Interviewer: What surface does this minibinder cover?

Designer: It lies across a sheet of strands and an adjoining loop on a lipocalin-like domain-containing protein from Dokdonia, reaching a short helix at one end. The surface mixes aromatic, small polar and positively charged side chains. Every structure and change in binding here is computed, not measured.

Interviewer: The target sequence is: MKNKFLLLAFLMLAFAKMGNTQTSAFTTDDVSGVYSKGFETTSENAKFNTSTKFTRSLILSPNGRFEYHNFRQLKGQEEEHWWARGNWRLEGKVVFFTTTKDDINDQFTIDLNNTKARFFKKSPRSKSPKIQPTYIRFFESDYSLTKNLKLPKTDE

The 94-residue starting binder is: QSSRGRRVVLSVGGREQEFPGVLSDEILAKVQDRAKKLAKKQGADAAEEFLVFIANSQKNVPDDADDEVRAVLNQQALKVINAVDEDLKALAKQ

A model of the two together, with the target as the first chain:
Amino acid sequence: MKNKFLLLAFLMLAFAKMGNTQTSAFTTDDVSGVYSKGFETTSENAKFNTSTKFTRSLILSPNGRFEYHNFRQLKGQEEEHWWARGNWRLEGKVVFFTTTKDDINDQFTIDLNNTKARFFKKSPRSKSPKIQPTYIRFFESDYSLTKNLKLPKTDE
Amino acid sequence: QSSRGRRVVLSVGGREQEFPGVLSDEILAKVQDRAKKLAKKQGADAAEEFLVFIANSQKNVPDDADDEVRAVLNQQALKVINAVDEDLKALAKQ
């Protein structure tokens, strides 16, 4: 009987302690959305003409699905596309990606297993006047095309 | 954040051109070498035109460009360098 009351008191204190330390927890709604960036650059003179276009996008759907698209086009070359899809889950500020066998086909050829990204969002308590965009940054991946990639959230 | 590109200025034939921090040291050395050869064979204007073309091909590249973007832009510069080499070889045969 006394052990049950002590356990309940400990759980209530742990719950209160956990509530006070949930400041780093983000919700799925915070993280869900579209993350993308791209650029295009060209150079031309009488002899040479180059053009480079890159686009990278990640959709994190509220249902726990993701879709990743890397697009590249160089002057004189066909458009190049790399697609990945699968499931994402959030633990704190870390997004974990998984791709199963059923997620891979002729279009979606990339496996993002063992891929992790960190979500960044300016704290509402921050007094800094500096504008800090919401973004995601990959920090672990077996796939070189996502390694160290930083994507701003663009669906706002 | 403070990855503002290491700016590099190349000077050939009395002409200067600033480059953003996209090209590797190896590729920059090749750019300078070919510009010097162009200046000798075709004059300072030709060398400057080549330097300007390479620099402009990297204009607007973001400071946080990833390794793939940087590798592609270095390869594009190398292709132009090699094309200049072929032109210089063709002039030597005349």
């Amino acid at each position: 009987m006394k052990n049950k009351f002590l356990l309940l008191a400990f759980l209530m204190l742990a719950f209160a302690k956990m509530g006070n330390t949930q400041t780093s927890a983000f919700t799925t709604d915070d993280v869900s959305g579209v993350y993308s960036k791209g650029f295009e650059t060209t150079s031309e003179n009488a002899k040479f003409n180059t053009s480079t276009k890159f686009t990278r996008s990640l959709i994190l759907s509220p249902n726990g699905r993701f879709e990743y698209h890397n697009f590249r086009q160089l002057k004189g070359q066909e458009e190049e596309h790399w697609w990945a899809r699968g499931n994402w889950r959030l633990e704190g500020k870390v997004v974990f990606f998984t791709t199963t066998k059923d997620d891979i086909n002729d279009q979606f050829t990339i496996d993002l297993n063992n891929t992790k990204a960190r979500f960044f969002k300016k704290s509402p308590r921050s007094k800094s006047p500096k504008i800090q965009p919401t973004y995601i940054r990959f920090f672990e991946s077996d796939y070189s095309l996502t390694k160290n990639l930083k994507l701003p959230k663009t669906d706002e | 954040q403070s990855s503002r590109g290491r700016r590099v200025v190349l000077s050939v034939g009395g002409r200067e051109q600033e480059f953003p921090g996209v090209l590797s040291d190896e590729i920059l050395a090749k750019v300078q070498d070919r510009a010097k050869k162009l200046a000798k064979k075709q004059g300072a204007d030709a060398a400057e035109e080549f330097l300007v073309f390479i620099a402009n091909s990297q204009k607007n590249v973001p400071d946080d460009a990833d390794d793939e973007v940087r590798a592609v832009l270095n390869q594009q510069a190398l292709k132009v360098i090699n094309a200049v080499d072929e032109d210089l070889k063709a002039l030597a045969k005349q």

How do they meet?

Designer: In the binder's helix 2, Phe53 nestles against the target's stretch from Ser43 to Thr50. The following loop crosses the target's Phe39. Helix 3 covers the target's Phe54, Leu74 and Phe48, while acidic binder residues pair with its Lys37, Lys47, Arg56 and Arg72.

Interviewer: In the first trial, is there any binding benefit from Phe53→Leu + Val84→Ile?

Designer: None, it's a predicted liability. Leu53 keeps the backbone hydrogen bond to the target's Ser43 but no longer reaches Asn49 or Thr50. Ile84 loses valine's contact with the target's Phe48. Either mutation could be responsible.

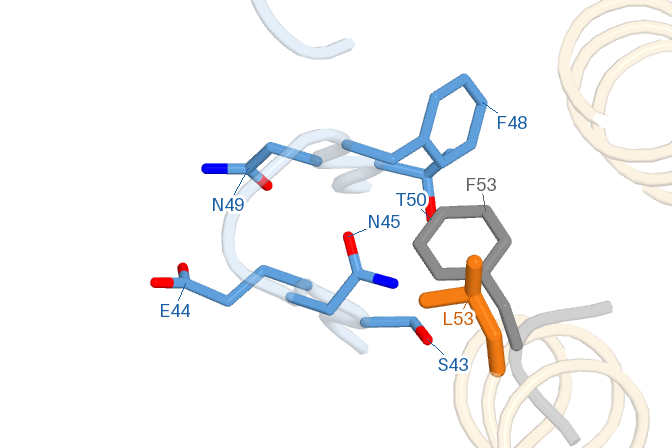
Phe53→Leu near the target's Ser43, Phe48, Asn49 and Thr50, with the old side chain gray, the new one orange and target residues blue. Here and below, any dashes link polar atoms that lie close in one sampled model; the text follows the consensus of the predictions, so the two can differ.

Interviewer: How would you tag Glu49→Pro + Asn60→Asp: better, worse or tie?

Designer: Worse, by prediction. Glu49 rests against the target's Asn45, which proline only grazes. Position 60 skims the target's Phe39 either way. Proline may disturb helix 2, but this pair doesn't isolate its effect.

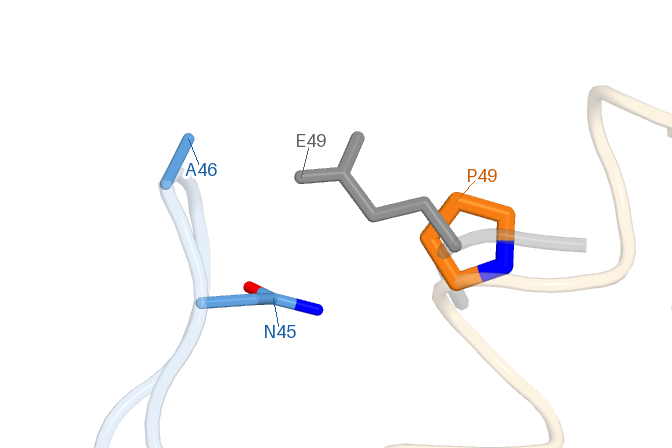
Glu49→Pro beside the target's Asn45 and Ala46.

Interviewer: Is Asp67→Trp an upgrade?

Designer: Yes, a predicted upgrade, and it becomes the best design so far. Asp67, in helix 3, has no lasting target contact. Tryptophan hydrogen-bonds to the target's Ser144 and lies against Leu145, which the binder's Asp66 now touches too. A large ring with a hydrogen-bond donor plausibly suits this polar and greasy pair.

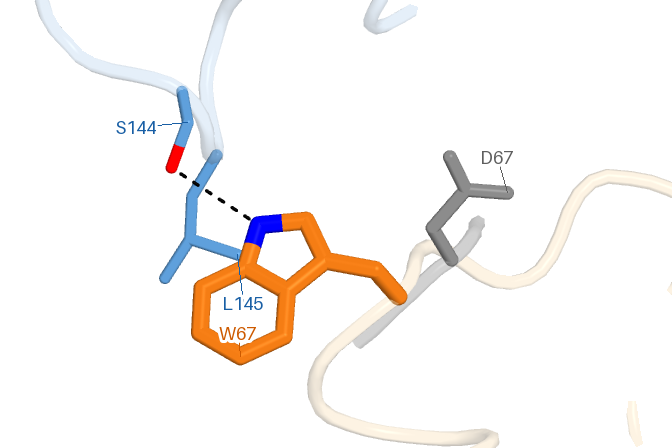
Asp67→Trp with the target's Ser144 and Leu145.

Interviewer: With Trp67 carried forward, is binding preserved with Val61→Trp?

Designer: No, predicted binding is sharply reduced. Both side chains meet the target's Phe39, but the binder's Ser57 loses its backbone hydrogen bond to the target's Thr41, and Asp66 leaves the target's Leu145. The extra bulk probably displaces the loop.

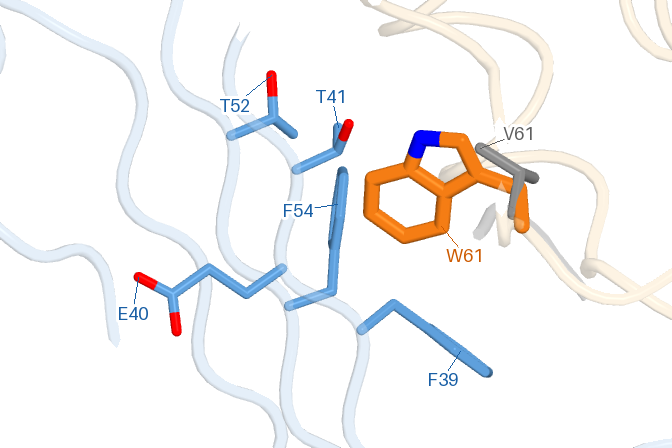
Val61→Trp near the target's Phe39, Thr41 and Phe54.

Interviewer: Any benefit from Phe53→Trp + Glu68→Asp?

Designer: None, the model makes it a large liability. Trp53 adds hydrogen bonding to the target's Ser43 but loses Asn49. The shorter Asp68, in helix 3, keeps the salt bridges to the target's Arg56 and Arg72 but misses Phe54. The binder's Trp67 also loses its bond to the target's Ser144. Lost fit may outweigh the new bonding, though neither mutation can be singled out.

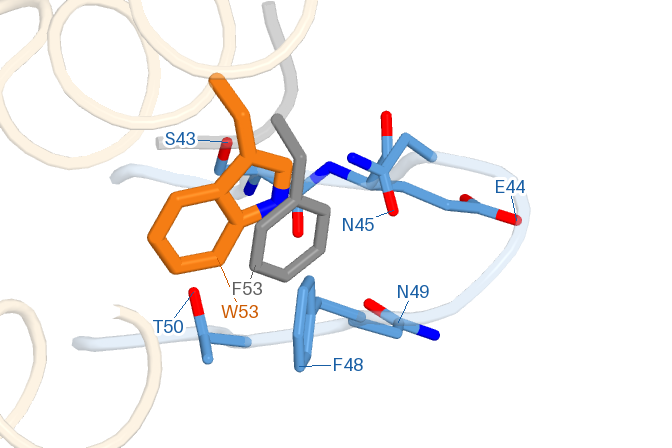
Phe53→Trp among the target's Ser43, Asn45, Phe48 and Asn49.

Interviewer: Better, worse or tie for Asp64→Glu + Val80→Phe?

Designer: Better in the prediction, so this is now the best design so far. In the loop, Glu64 swaps a salt bridge with the target's Lys37 for one with Arg137. In helix 3, Phe80 keeps valine's contact with the target's Phe48 and extends to Thr50. The binder's Asn60 gains a hydrogen bond to the backbone of the target's Glu40, and Pro62 meets the target's Lys37, while Ser57 lets go of the target's Thr41. Longer reach could help at either position, so the credit stays with the pair.

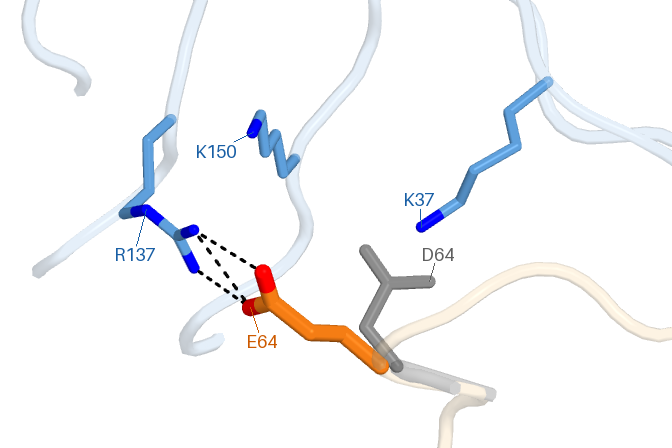
Asp64→Glu with the target's Lys37, Arg137 and Lys150.

Interviewer: Building on Trp67, Glu64 and Phe80, is Asp87→Gln an upgrade?

Designer: More of a sidegrade, as modelled, and it isn't kept. Asp87, in helix 3, forms a salt bridge with the target's Lys47. Glutamine leans on that lysine and hydrogen-bonds to it, so the charge seems dispensable.

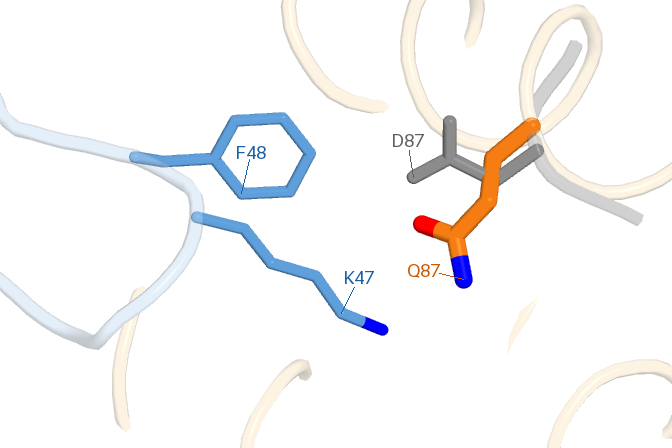
Asp87→Gln near the target's Lys47 and Phe48.

Interviewer: Is binding preserved with Asp87→Val?

Designer: Yes, predicted binding is essentially preserved, though Asp87 stays. Valine gives up the target's Lys47 and finds no stable replacement. That pairing apparently contributes little, as is common for salt bridges exposed to water.

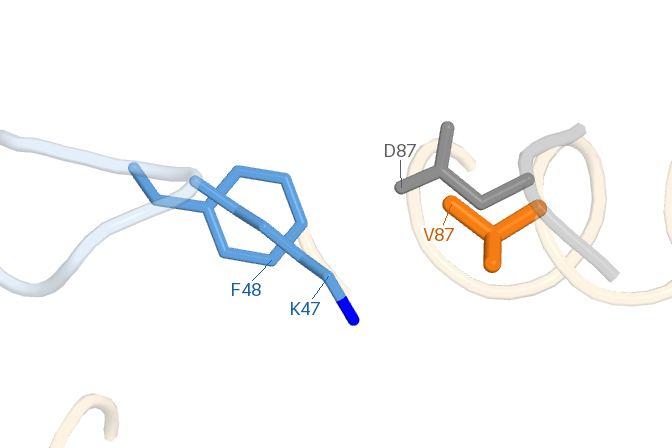
Asp87→Val near the target's Lys47 and Phe48.

Interviewer: Does Ser57→Asn bring any benefit?

Designer: No, a computed liability. Ser57, in helix 2, now only brushes the target's Thr41, Ser43 and Thr50. Asparagine hydrogen-bonds to Thr50, but the binder's Phe53 loses the target's Asn49 and Thr50, and Val84 loses the target's Phe48. The larger side chain seems to crowd out useful packing.

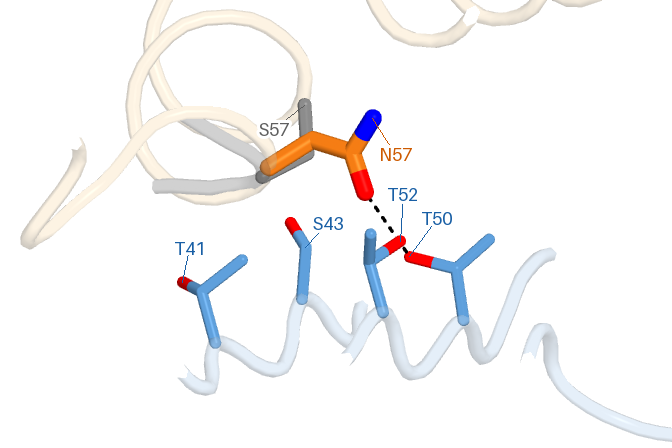
Ser57→Asn among the target's Thr41, Ser43, Thr50 and Thr52.

Interviewer: Which tag fits Glu49→Leu + Phe80→Asp?

Designer: Worse, and by a wide predicted margin. The binder can't be placed reliably, so its new contacts are unknown. The mutations remove the glutamate beside the target's Asn45 and put a charge where a ring covered the target's Phe48 and Thr50. Burying a charge is usually costly, but either change could be the cause.

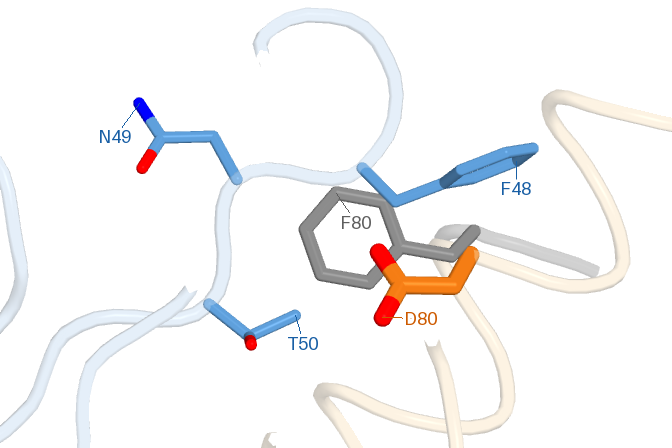
Phe80→Asp near the target's Phe48, Asn49 and Thr50.

Interviewer: Is Asn56→Met an upgrade?

Designer: No, a predicted sidegrade, and it isn't carried forward. Both versions of this helix 2 residue make a backbone hydrogen bond with the target's Thr41, which probably explains why the side chain matters little.

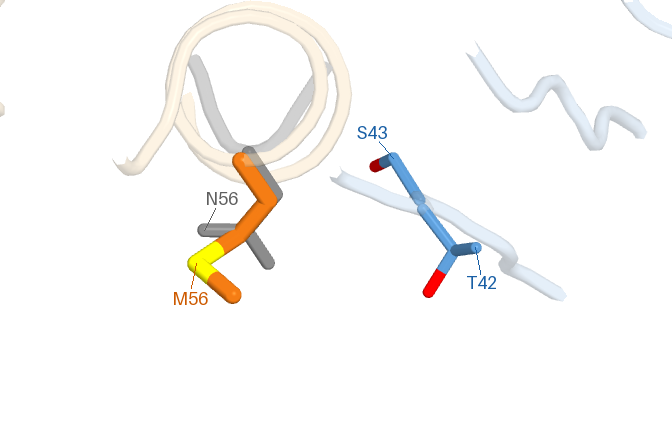
Asn56→Met beside the target's Thr42 and Ser43.

Interviewer: Does binding hold up with Val84→Glu?

Designer: No, it's predicted to fall steeply. Val84, in helix 3, sits against the target's Phe48, whereas glutamate keeps no consistent contact. The binder's Asp66 picks up the target's Leu149, without making up the loss. Isoleucine also lost Phe48 in its paired trial, so a compact fit may matter as well as a nonpolar surface.

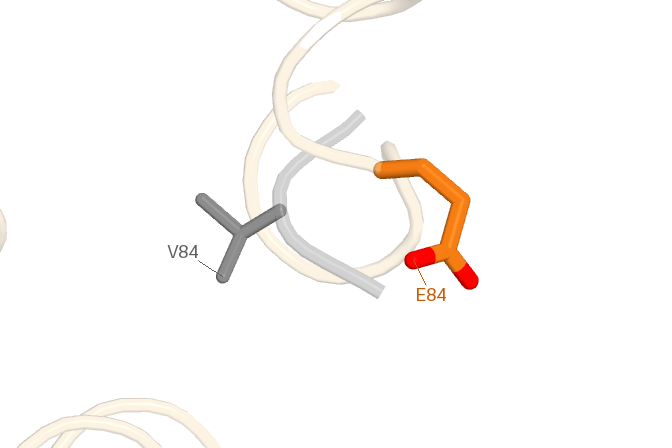
Val84→Glu, with the old binder laid onto the new pose and no target residue close enough to draw.

Interviewer: Is there any benefit from Asp66→Gly?

Designer: None, it's a major liability in the model. Glycine gives up this loop residue's salt bridge to the target's Arg56 and its contact with Leu145. The binder's Asn60 and Glu68 also lose the target's Glu40 and Phe54, respectively. Some contacts appear elsewhere, including Ser57's bond to the target's Thr41, but I infer that the loop has lost an anchor and become too flexible.

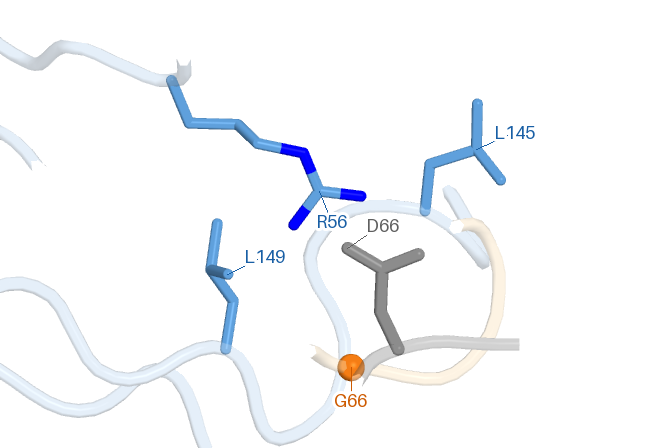
Asp66→Gly near the target's Arg56, Leu145 and Leu149.

Interviewer: And Glu49→Tyr + Phe53→Lys: better, worse or tie?

Designer: Far worse, by prediction, with no trustworthy arrangement of the complex. A flexible, charged chain replaces the ring lying among the target's Ser43, Asn45 and Phe48, while a bulky ring replaces the glutamate beside Asn45. Their effects can't be separated.

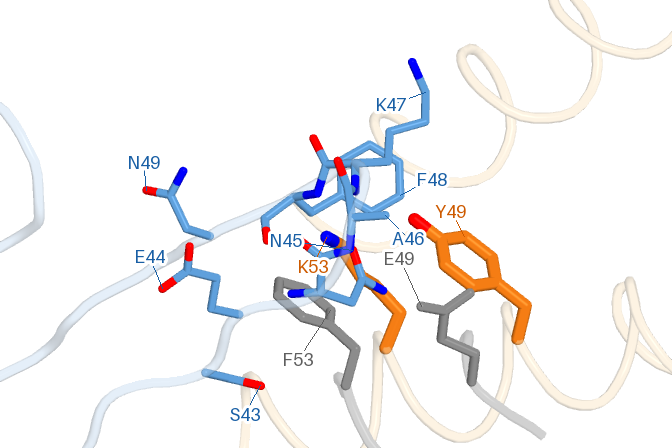
Glu49→Tyr + Phe53→Lys, laid onto the earlier design's pose, along the target's Ser43 through Asn49.

Interviewer: Is Glu49→Val alone an upgrade?

Designer: No, a large predicted downgrade, and again the binder's position is uncertain. Glu49's modest contact with the target's Asn45 doesn't explain so large a loss. Valine, proline, leucine and tyrosine all lack its charge, which may matter here. This result also means the earlier paired losses can't simply be blamed on the other mutation.

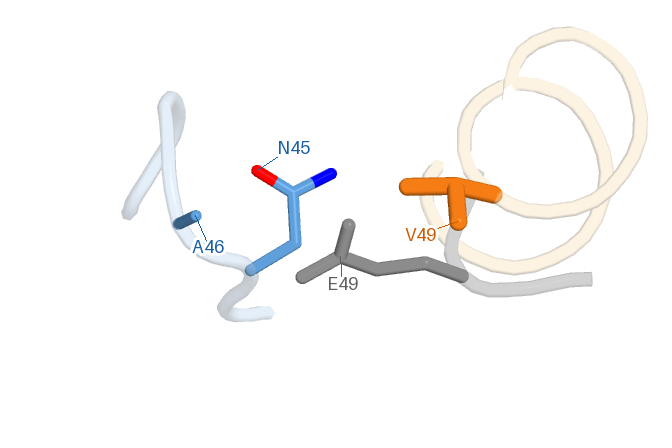
Glu49→Val beside the target's Asn45 and Ala46.

Interviewer: Is binding preserved with Val72→Ala?

Designer: No, the model has it reduced. Val72, in helix 3, spans the target's Phe54 and Leu74, but alanine reaches only Phe54. The binder's Glu68 slips off Phe54 too, although Gln76 gains a hydrogen bond to the target's Thr50. Alanine probably leaves this hydrophobic patch underfilled.

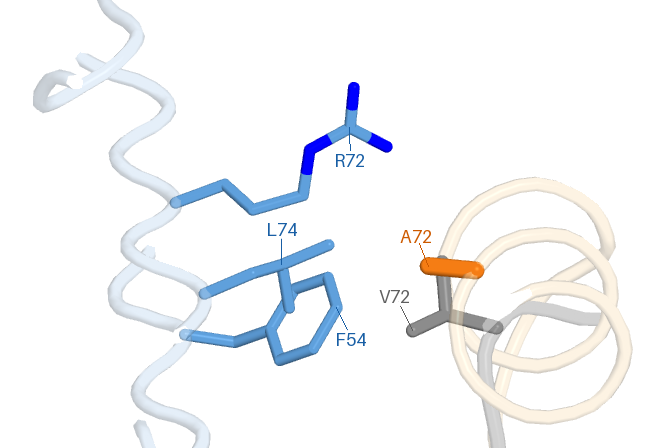
Val72→Ala near the target's Phe54, Arg72 and Leu74.

Interviewer: Any binding benefit from Ser57→Glu?

Designer: None, it's a severe predicted liability, and the model finds no dependable placement for the binder. Serine sits close to the target's Thr41, Ser43 and Thr50. Since asparagine also does worse, space there is probably tight, and a charge may add to the cost.

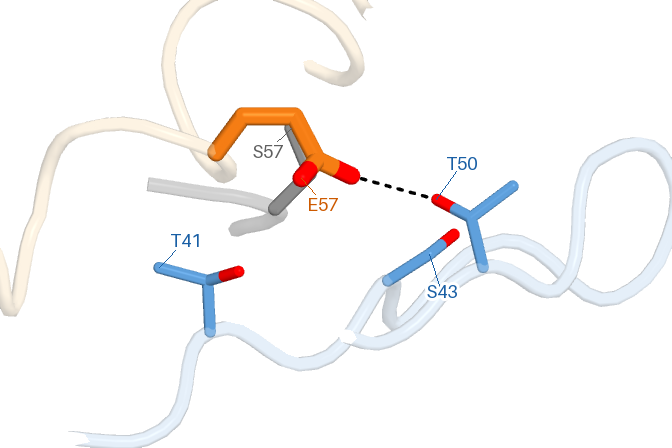
Ser57→Glu near the target's Thr41, Ser43 and Thr50.

Interviewer: Which design comes out best overall?

Designer: The one carrying Asp64→Glu + Asp67→Trp + Val80→Phe. It is predicted to bind far better than the start, with a confidently modelled interface. Its sequence is: QSSRGRRVVLSVGGREQEFPGVLSDEILAKVQDRAKKLAKKQGADAAEEFLVFIANSQKNVPDEADWEVRAVLNQQALKFINAVDEDLKALAKQ

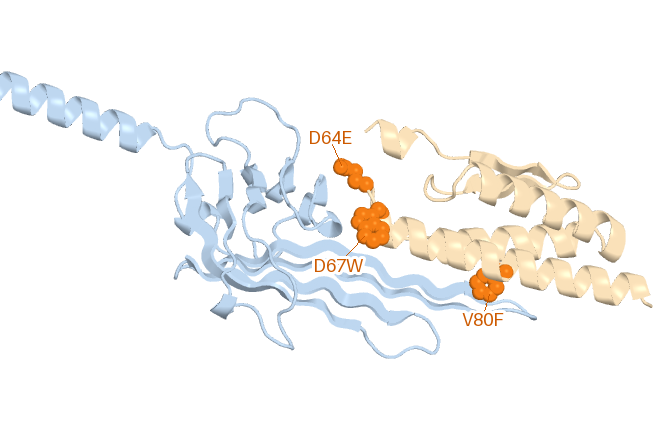
The final complex, with the target pale blue, the binder pale orange and the side chains that differ from the start as orange spheres.

Interviewer: So what does this target want from a binder?

Designer: The predictions favor well-fitted nonpolar side chains over its aromatic residues: Val61 on the target's Phe39, Val72 across its Phe54 and Leu74, and Phe53, Phe80 and Val84 around its Phe48. They favor Trp67 against the target's Ser144 and Leu145, and acids facing its arginines: Asp66 at Arg56, Glu68 at Arg56 and Arg72, and Glu64 at Arg137. The evidence for Phe53, Glu64, Glu68 and Phe80 comes only from paired mutations.

They also favor keeping the binder's Glu49 and a small residue at 57, while positions 56 and 87 tolerate the changes tried. They argue against a bulky ring at 61, glycine at 66, a smaller side chain at 72 and a negative charge at 84. An added hydrogen bond is not predicted to help when the surrounding packing suffers.